# A nanobody interface on a HicB family antitoxin

The surface considered here belongs to a HicB family antitoxin from a type II toxin-antitoxin system of Lactobacillaceae. It comprises several strands, their adjoining loops and one side of a helix. The binder designed to cover it is a nanobody of 122 residues.

Target sequence: MSESKFTSYPAVFSQVGHPITVVFPDIPELTVSGENYAEAIVNATTSLKRYLEKNRNSNPSSKPSALKNVRDSFPKNLVQLVAVELNN

Starting nanobody: EVQLQASGGGLVQAGGSLRLSCAASGSLKDYPILAWYRQSPGKERELVAKSVGGITNYADSVKGRFTISNDAAKNTVDLQMNSLKPEDTAVYYCNAAKAGKDALSPDDNSVWGQGTQVTVSS

This is the structural model for those sequences.
Amino acid sequence: MSESKFTSYPAVFSQVGHPITVVFPDIPELTVSGENYAEAIVNATTSLKRYLEKNRNSNPSSKPSALKNVRDSFPKNLVQLVAVELNN
Amino acid sequence: EVQLQASGGGLVQAGGSLRLSCAASGSLKDYPILAWYRQSPGKERELVAKSVGGITNYADSVKGRFTISNDAAKNTVDLQMNSLKPEDTAVYYCNAAKAGKDALSPDDNSVWGQGTQVTVSS
């Protein structure tokens, strides 16, 4: 039985320097980087998908936070949803 | 190349506090990811606290009790541990890492300190 499901988590992007660093407030162990914004998004998407696939039976410790709440907590950072498709 | 030396462990009664310190032999400017991990006997090493560019994350089991901080004057990364519980008993390791493209895999761009034992008695 194959059913696709999209899941998204808010991600916070560093505002200074190189490389651009991406953290997921809801998944503390997940940190990635990229040489520019586009690469950072690709790496964050790839790593989030692998993380969720590896841990599908032990769910992350928290549900995805609302994008607005994360933006309020990090008003000087770029905050965007990173969406991945999960197959099971 | 940076070397890390963790210190500050010891024996403490439940409810007590300890401050761990991780001294770096060189500049940490190239290591944006600073973290403390711990390992109890028979268990895998687990993340306790992480700081990335001023963004801090904590394991759920220590939120509100532990604080990671950076002391640029001493070139250290510290872990303040309050309200300690017997479950916090472990060897604590500090880690400095460069962010990689794959956050789930070990990276040759990371450095580990020697462990410091924390024992919390009831």
């Amino acid at each position: 039985m194959s059913e696709s499901k999209f899941t998204s988590y808010p991600a916070v992007f560093s505002q200074v320097g190189h490389p651009i660093t991406v953290v997921f407030p809801d998944i503390p162990e997940l940190t990635v980087s990229g040489e520019n914004y586009a690469e950072a998004i690709v790496n964050a998407t790839t790593s989030l998908k692998r993380y969720l696939e590896k841990n599908r039976n032990s769910n992350p410790s928290s549900k995805p936070s609302a994008l607005k709440n994360v933006r309020d907590s990090f008003p000087k950072n770029l905050v965007q949803l990173v969406a991945v498709e999960l197959n099971n | 190349e940076v070397q890390l030396q963790a210190s500050g462990g010891g024996l403490v009664q439940a409810g007590g506090s300890l401050r761990l310190s991780c001294a770096a032999s060189g500049s940490l400017k190239d290591y944006p990811i600073l973290a403390w991990y711990r390992q109890s006997p028979g268990k895998e090493r687990e993340l306790v606290a992480k700081s990335v560019g001023g963004i801090t994350n904590y394991a759920d089991s220590v939120k509100g009790r532990f604080t990671i901080s950076n002391d640029a004057a001493k070139n250290t990364v510290d872990l303040q541990m309050n309200s300690l519980k017997p479950e916090d008993t472990a060897v604590y390791y500090c880690n400095a890492a460069k962010a990689g493209k794959d956050a789930l895999s070990p990276d040759d761009n990371s450095v580990w300190g020697q462990g410091t034992q924390v024992t919390v008695s009831s």

All structures are computed models, and all binding outcomes are predictions drawn from them rather than measurements. Residues are numbered sequentially along each chain, not by an antibody scheme. Each candidate introduces swaps into the incumbent, the best nanobody so far. The starting design has no reliably modelled position on the target.

## CDR2 and the strand surface

With V52I and I55V, the binder is predicted to hold the target less firmly. These CDR2 swaps add a carbon to one branched side chain and remove one from another. Neither design docks convincingly, so contacts cannot explain the difference.

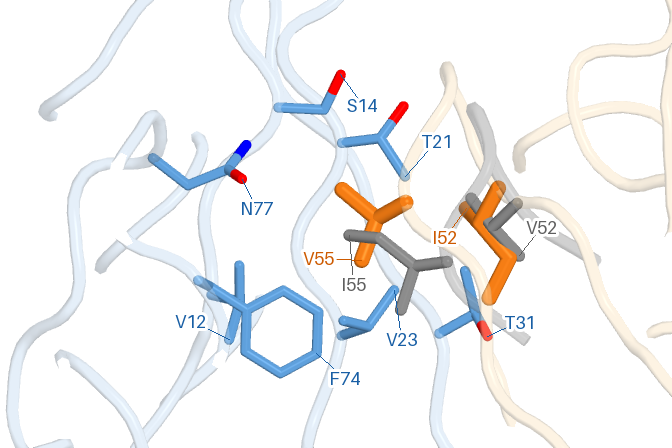
Swaps V52I and I55V near target Val12, Thr21 and Val23, with old side chains gray, new ones orange and target residues blue. Each close-up shows one of several predicted models, with close polar atoms joined by dashes; some don't hold up in repeat predictions, and the text doesn't count them.

For G53H, N57V and D102E, predicted affinity shows a large improvement over the incumbent. A defined complex emerges. In CDR2, His53 rests against target Ser14 and Thr21, hydrogen bonding to the latter, while Val57 covers the nonpolar patch of target Val23, Pro25 and Pro28. In CDR3, Glu102 meets the target helix at Ser47 and forms a salt bridge with its Arg50. Each pairing is chemically sensible, though none is isolated. All three swaps are carried forward.

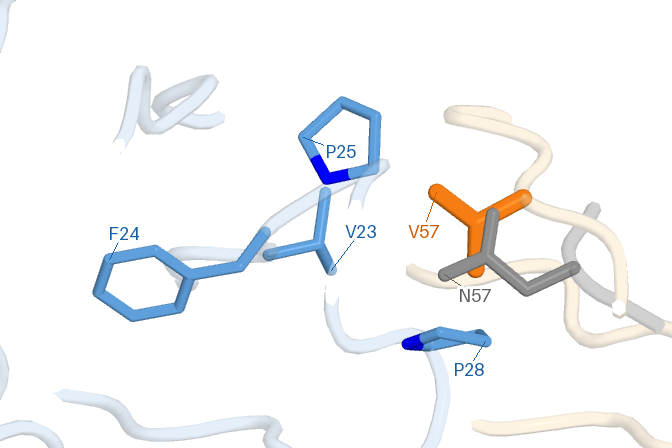
Swap N57V beside target Val23, Pro25 and Pro28.

Variant V52H behaves in the model as a severely compromised binder. The incumbent's Val52 sits among target Thr21, Val23 and Thr31, whereas the histidine variant has no dependable placement. A larger, polar ring probably fits this compact site poorly.

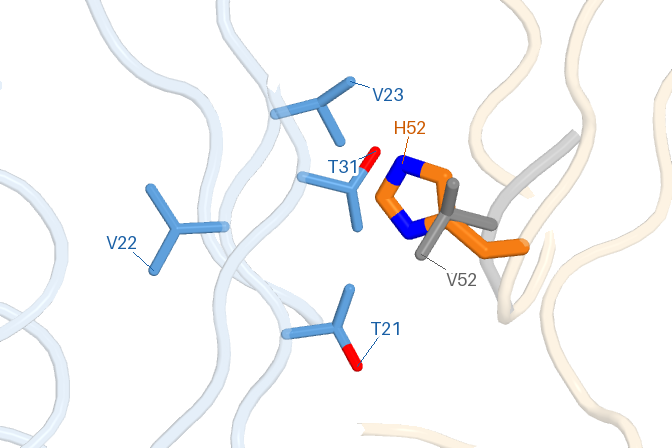
Swap V52H with target Thr21, Val23 and Thr31.

With V52N and Y58G, the binder is expected to hold the target far less firmly, and the complex again becomes uncertain. Asparagine puts a polar amide at the valine site, while glycine removes a CDR2 tyrosine that only grazes target Pro25 and Pro28. Either lost packing or a looser backbone could be responsible.

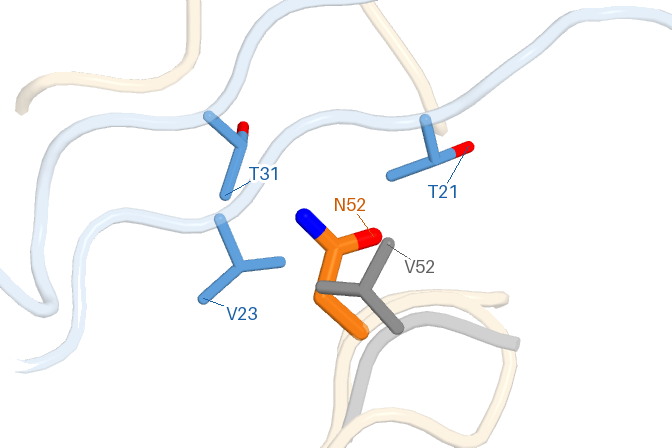
Swap V52N among target Thr21, Val23 and Thr31.

## CDR3 between strand and helix

For G100T, K101A and L104F, predicted affinity scarcely departs from that of the incumbent, which stays. Binder Thr100 preserves the backbone hydrogen bonds to target Ser33, and Ala101 is as lightly engaged as the lysine it replaces. Binder Phe104 trades packing against target Leu30 for packing and backbone bonding with target Thr31. Losses elsewhere, including the bond from binder Ala103 to that threonine, may offset the gain.

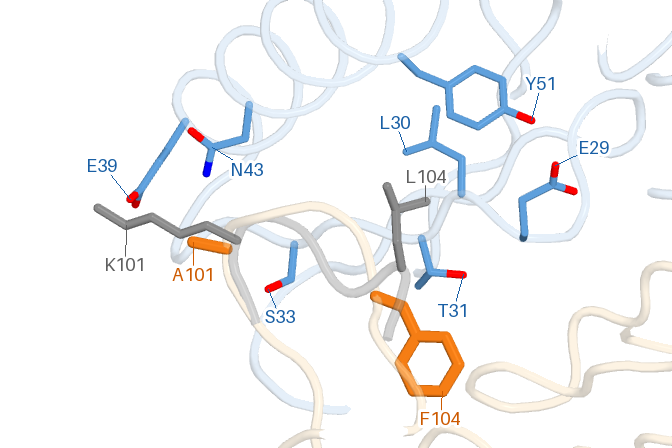
Swaps K101A and L104F near target Leu30, Thr31 and Asn43.

Variant A99G is modelled as roughly equivalent to the incumbent and is not retained. Removing the methyl group ends contact with target Pro19, and binder Gly100 loses its backbone pairing with target Ser33. New contacts may compensate: binder Lys63 forms a salt bridge with target Asp26, and binder Ser105 engages target Glu29.

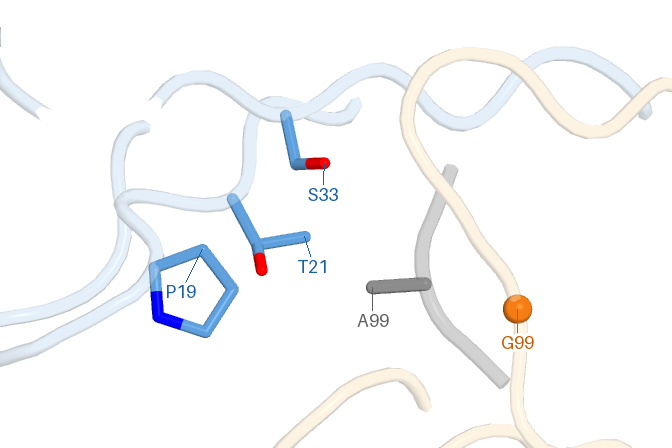
Swap A99G beside target Pro19, Thr21 and Ser33.

With H53S and E102D, the predicted hold on the target weakens. Binder Ser53 merely brushes target Thr21, where histidine packs and hydrogen bonds. Binder Asp102 keeps the salt bridge to target Arg50 but no longer lies against target Ser47. Both side chains are smaller, suggesting that reach matters at one or both sites.

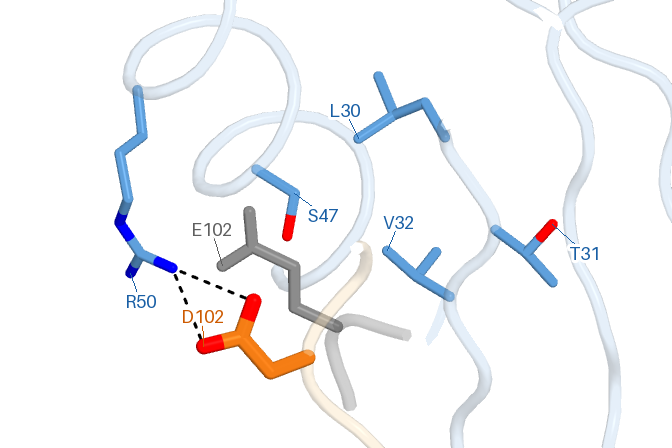
Swap E102D with target Leu30, Ser47 and Arg50.

## Around the target's Pro25 to Thr31 loop

For H53G, V57L and L104F, computed affinity declines from the incumbent's. Binder Leu57 extends to target Phe74, and binder Phe104 reaches the target helix at Ser47, Arg50 and Tyr51. However, glycine gives up the histidine's packing and hydrogen bond, and binder Leu47 and Lys50 lose contacts with target Glu29. These losses plausibly outweigh the added hydrophobic contact.

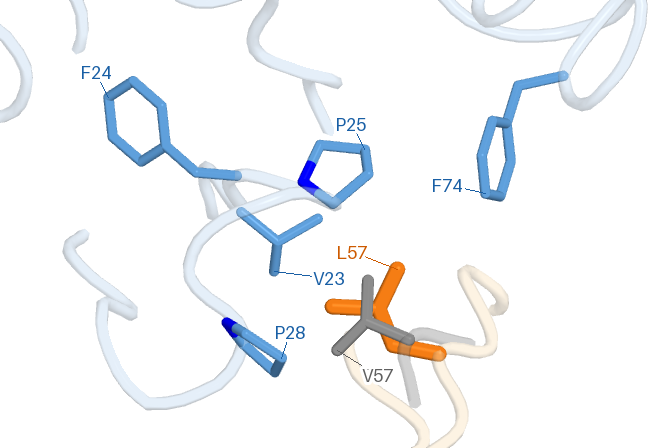
Swap V57L beside target Val23, Pro25, Pro28 and Phe74.

The variant carrying K50M, V52P and A103G is predicted to be a compromised binder. The incumbent's Lys50 donates hydrogen bonds to target Thr31 and to the target backbone at Pro28 and Glu29. Methionine lacks that amino group and simply leans on the proline. Binder Pro52 keeps only target Val23, and binder Gly103 loses backbone pairing with target Thr31. The loop thus appears less well anchored.

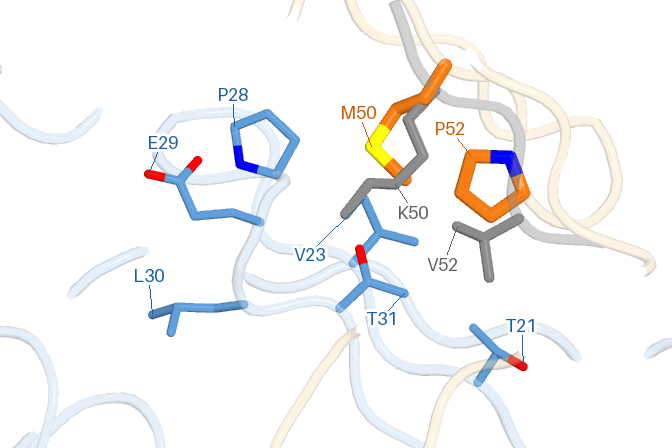
Swaps K50M and V52P near target Val23, Pro28, Glu29 and Thr31.

With V52E, A99W and G100T, the modelled binder holds the target far less firmly. Binder Glu52 still meets target Thr21 and Val23 but leaves Thr31, and partly burying its charge is probably costly. Binder Trp99 adds contact with target Ser33, yet neighbouring Thr100 loses the hydrogen bonds to it. Threonine preserves those bonds in an earlier candidate, so the accompanying swaps are the likelier cause.

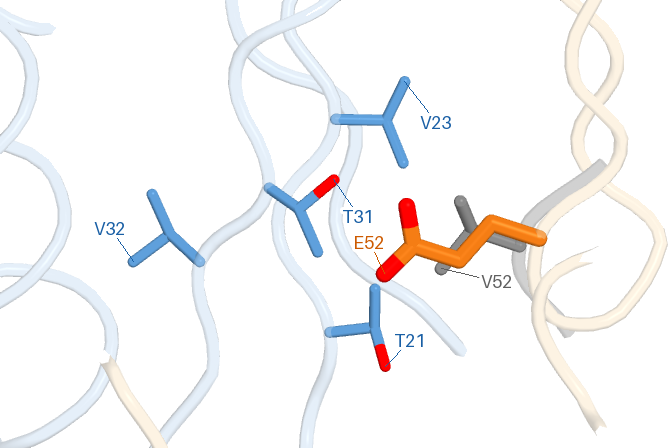
Swap V52E among target Thr21, Val23 and Thr31.

## The helix face and the Ser33 strand

For A99K and E102Y, predicted affinity falls below the incumbent's. Binder Lys99 loses alanine's contact with target Pro19. Binder Tyr102 settles against target Leu30 and Tyr51, giving up Ser47 and the salt bridge to Arg50 on the helix. Binder Ala103 and Leu104 also lose contacts, and the aromatic packing apparently cannot compensate.

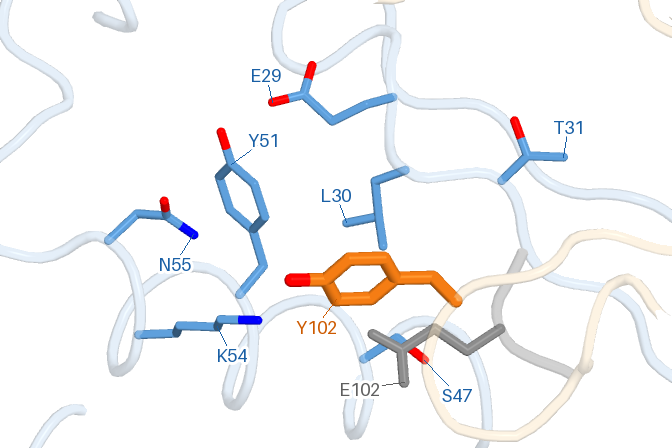
Swap E102Y near target Leu30, Ser47 and Tyr51.

The variant with A99K and E102D behaves as a weaker binder in the model. Lysine only skims target Pro19 and Ser33, while aspartate hydrogen bonds to target Ser47 without bridging to Arg50. The shorter acid seems a less dependable partner for that arginine, although its effect cannot be separated from the lysine's.

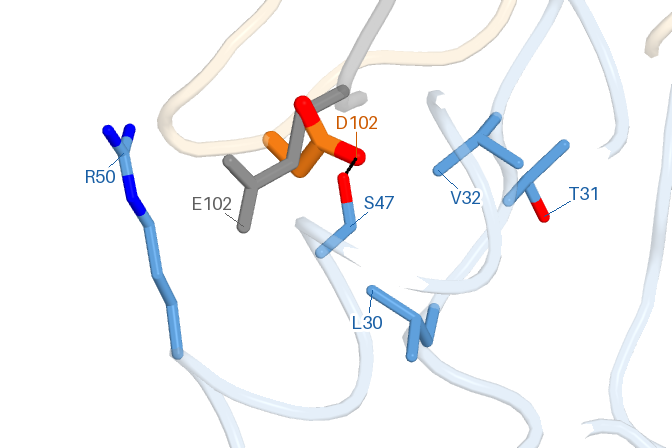
Swap E102D beside target Val32, Ser47 and Arg50.

With G100S and A103N, the binder is predicted to hold the target more firmly, and both swaps enter the incumbent. The contacts do not explain this gain. Binder Ser100 keeps a hydrogen bond to target Ser33 but loses the backbone pairing, and binder Asn103 only grazes target Glu29, Leu30 and Thr31, whereas alanine pairs with the threonine's backbone.

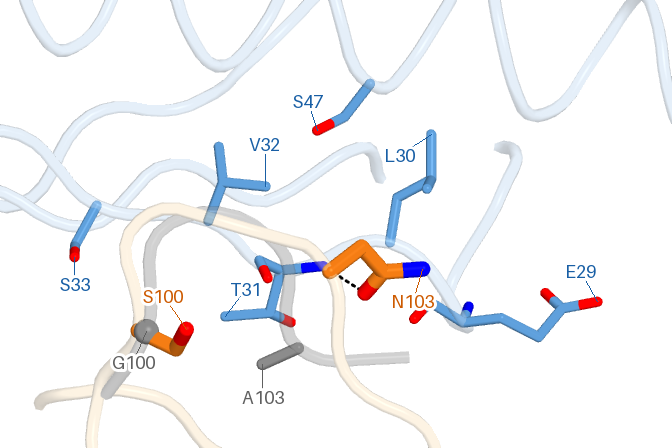
Swaps G100S and A103N along target Glu29 to Ser33.

## Packing across the strands and flanking loops

For I33Q, V57Y and N103K, predicted affinity drops steeply, and no trustworthy complex remains. Glutamine replaces a CDR1 isoleucine resting on target Thr31, tyrosine brings bulk to the valine's nonpolar patch, and lysine adds charge at a lightly engaged CDR3 position. Any of these could disturb docking.

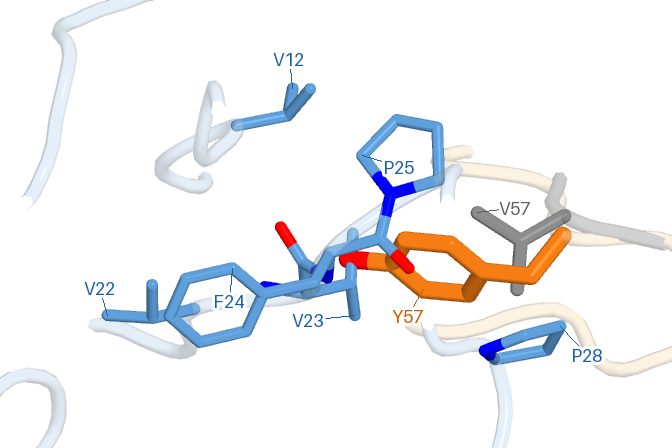
Swap V57Y laid onto the earlier design's pose, near target Val23, Pro25 and Pro28.

Variant A99L is modelled as an improved binder and becomes the incumbent. Leucine keeps contact with target Pro19 and also reaches target Ser33, plausibly filling space that alanine leaves open. Binder His53 meanwhile shifts from target Ser14 to the loop residues Val16, Gly17 and His18, and binder Val52 loses target Val23. The gain belongs to this swap, but may partly reflect that wider adjustment.

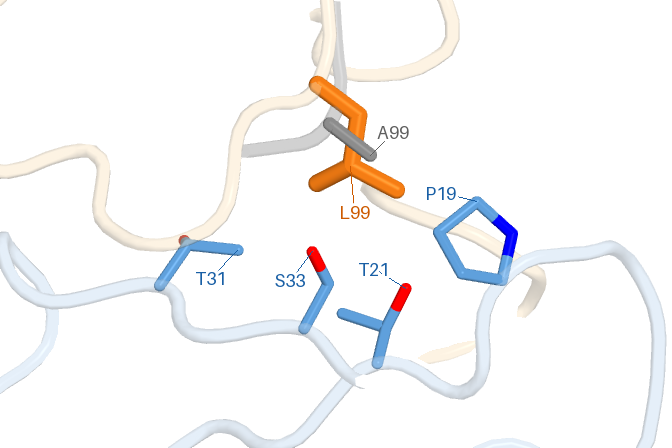
Swap A99L with target Pro19, Thr21 and Ser33.

With V52I, Y58G and L104E, the expected hold is far weaker. Binder Ile52 retains target Thr21, and binder position 58 remains marginal to the interface. The clearest change is in CDR3, where Leu104 lies against target Glu29, Leu30 and Tyr51 but glutamate finds no lasting partner. An acid probably suits this partly hydrophobic, partly acidic site poorly, though the other swaps may contribute.

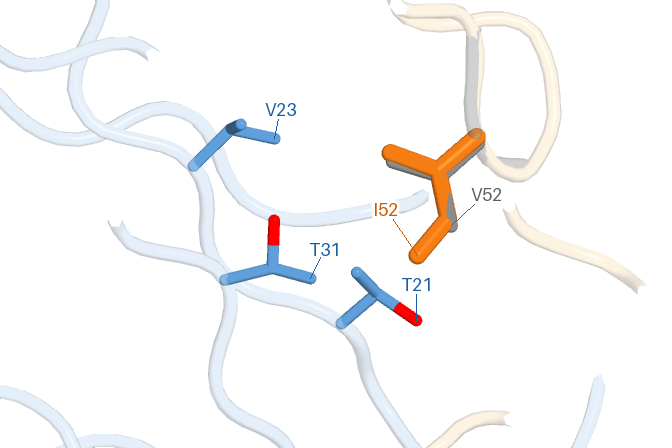
Swap V52I beside target Thr21, Val23 and Thr31.

For L99V and L104V, computed affinity declines from the incumbent's. Binder Val99 keeps target Pro19 and exchanges target Ser33 for Thr21, while binder Val104 loses the leucine's contacts altogether. Hydrophobic character seems insufficient without length at one or both positions.

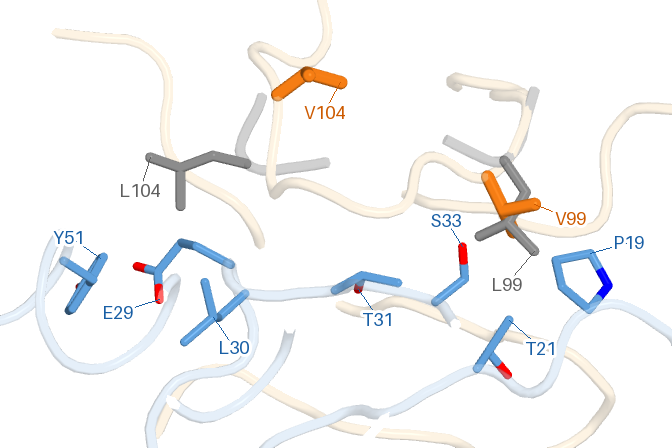
Swaps L99V and L104V near target Pro19, Leu30, Ser33 and Tyr51.

## The interface as a whole

The best design carries G53H, N57V, A99L, G100S, D102E and A103N. It has a confidently modelled interface and is predicted to bind far better than the starting nanobody.

Final sequence: EVQLQASGGGLVQAGGSLRLSCAASGSLKDYPILAWYRQSPGKERELVAKSVHGITVYADSVKGRFTISNDAAKNTVDLQMNSLKPEDTAVYYCNAAKLSKENLSPDDNSVWGQGTQVTVSS

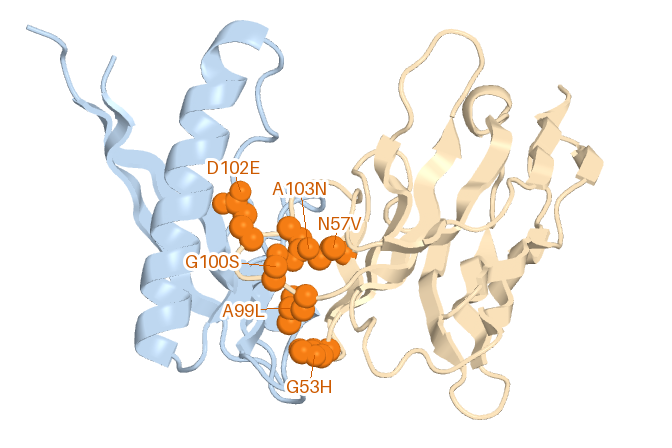
The final complex, with the target pale blue, the binder pale orange and side chains that differ from the start as orange spheres.

Over the target's strands and loops, the predictions favor compact nonpolar side chains: binder Ile33 on target Thr31, binder Val52 on target Thr21, and binder Ile55 and Val57 around target Val23. Framework Leu47 adds packing at target Pro28 and Glu29. Beside these, binder Lys50 donates hydrogen bonds to the loop backbone, and binder His53 combines ring packing with a hydrogen bond to target Thr21.

In CDR3, they favor leucine at 99 against target Pro19 and Ser33, the only individually isolated gain, along with glutamate at 102 to reach target Arg50 and a sizeable hydrophobe at 104 beside target Leu30 and Tyr51. Binder Ser100 and Asn103 are favored as a pair, and in the final model the binder backbone at 101 and 103 pairs with target Ser33 and Thr31, respectively.

The predictions argue most consistently against replacing binder Val52, since every candidate that does so fares worse. With less certainty, because the swaps come in combinations, they also disfavor removing the binder's Lys50 or Tyr58, shrinking His53, enlarging Val57, placing lysine at 99, shortening or neutralizing Glu102, and putting a short or acidic side chain at 104.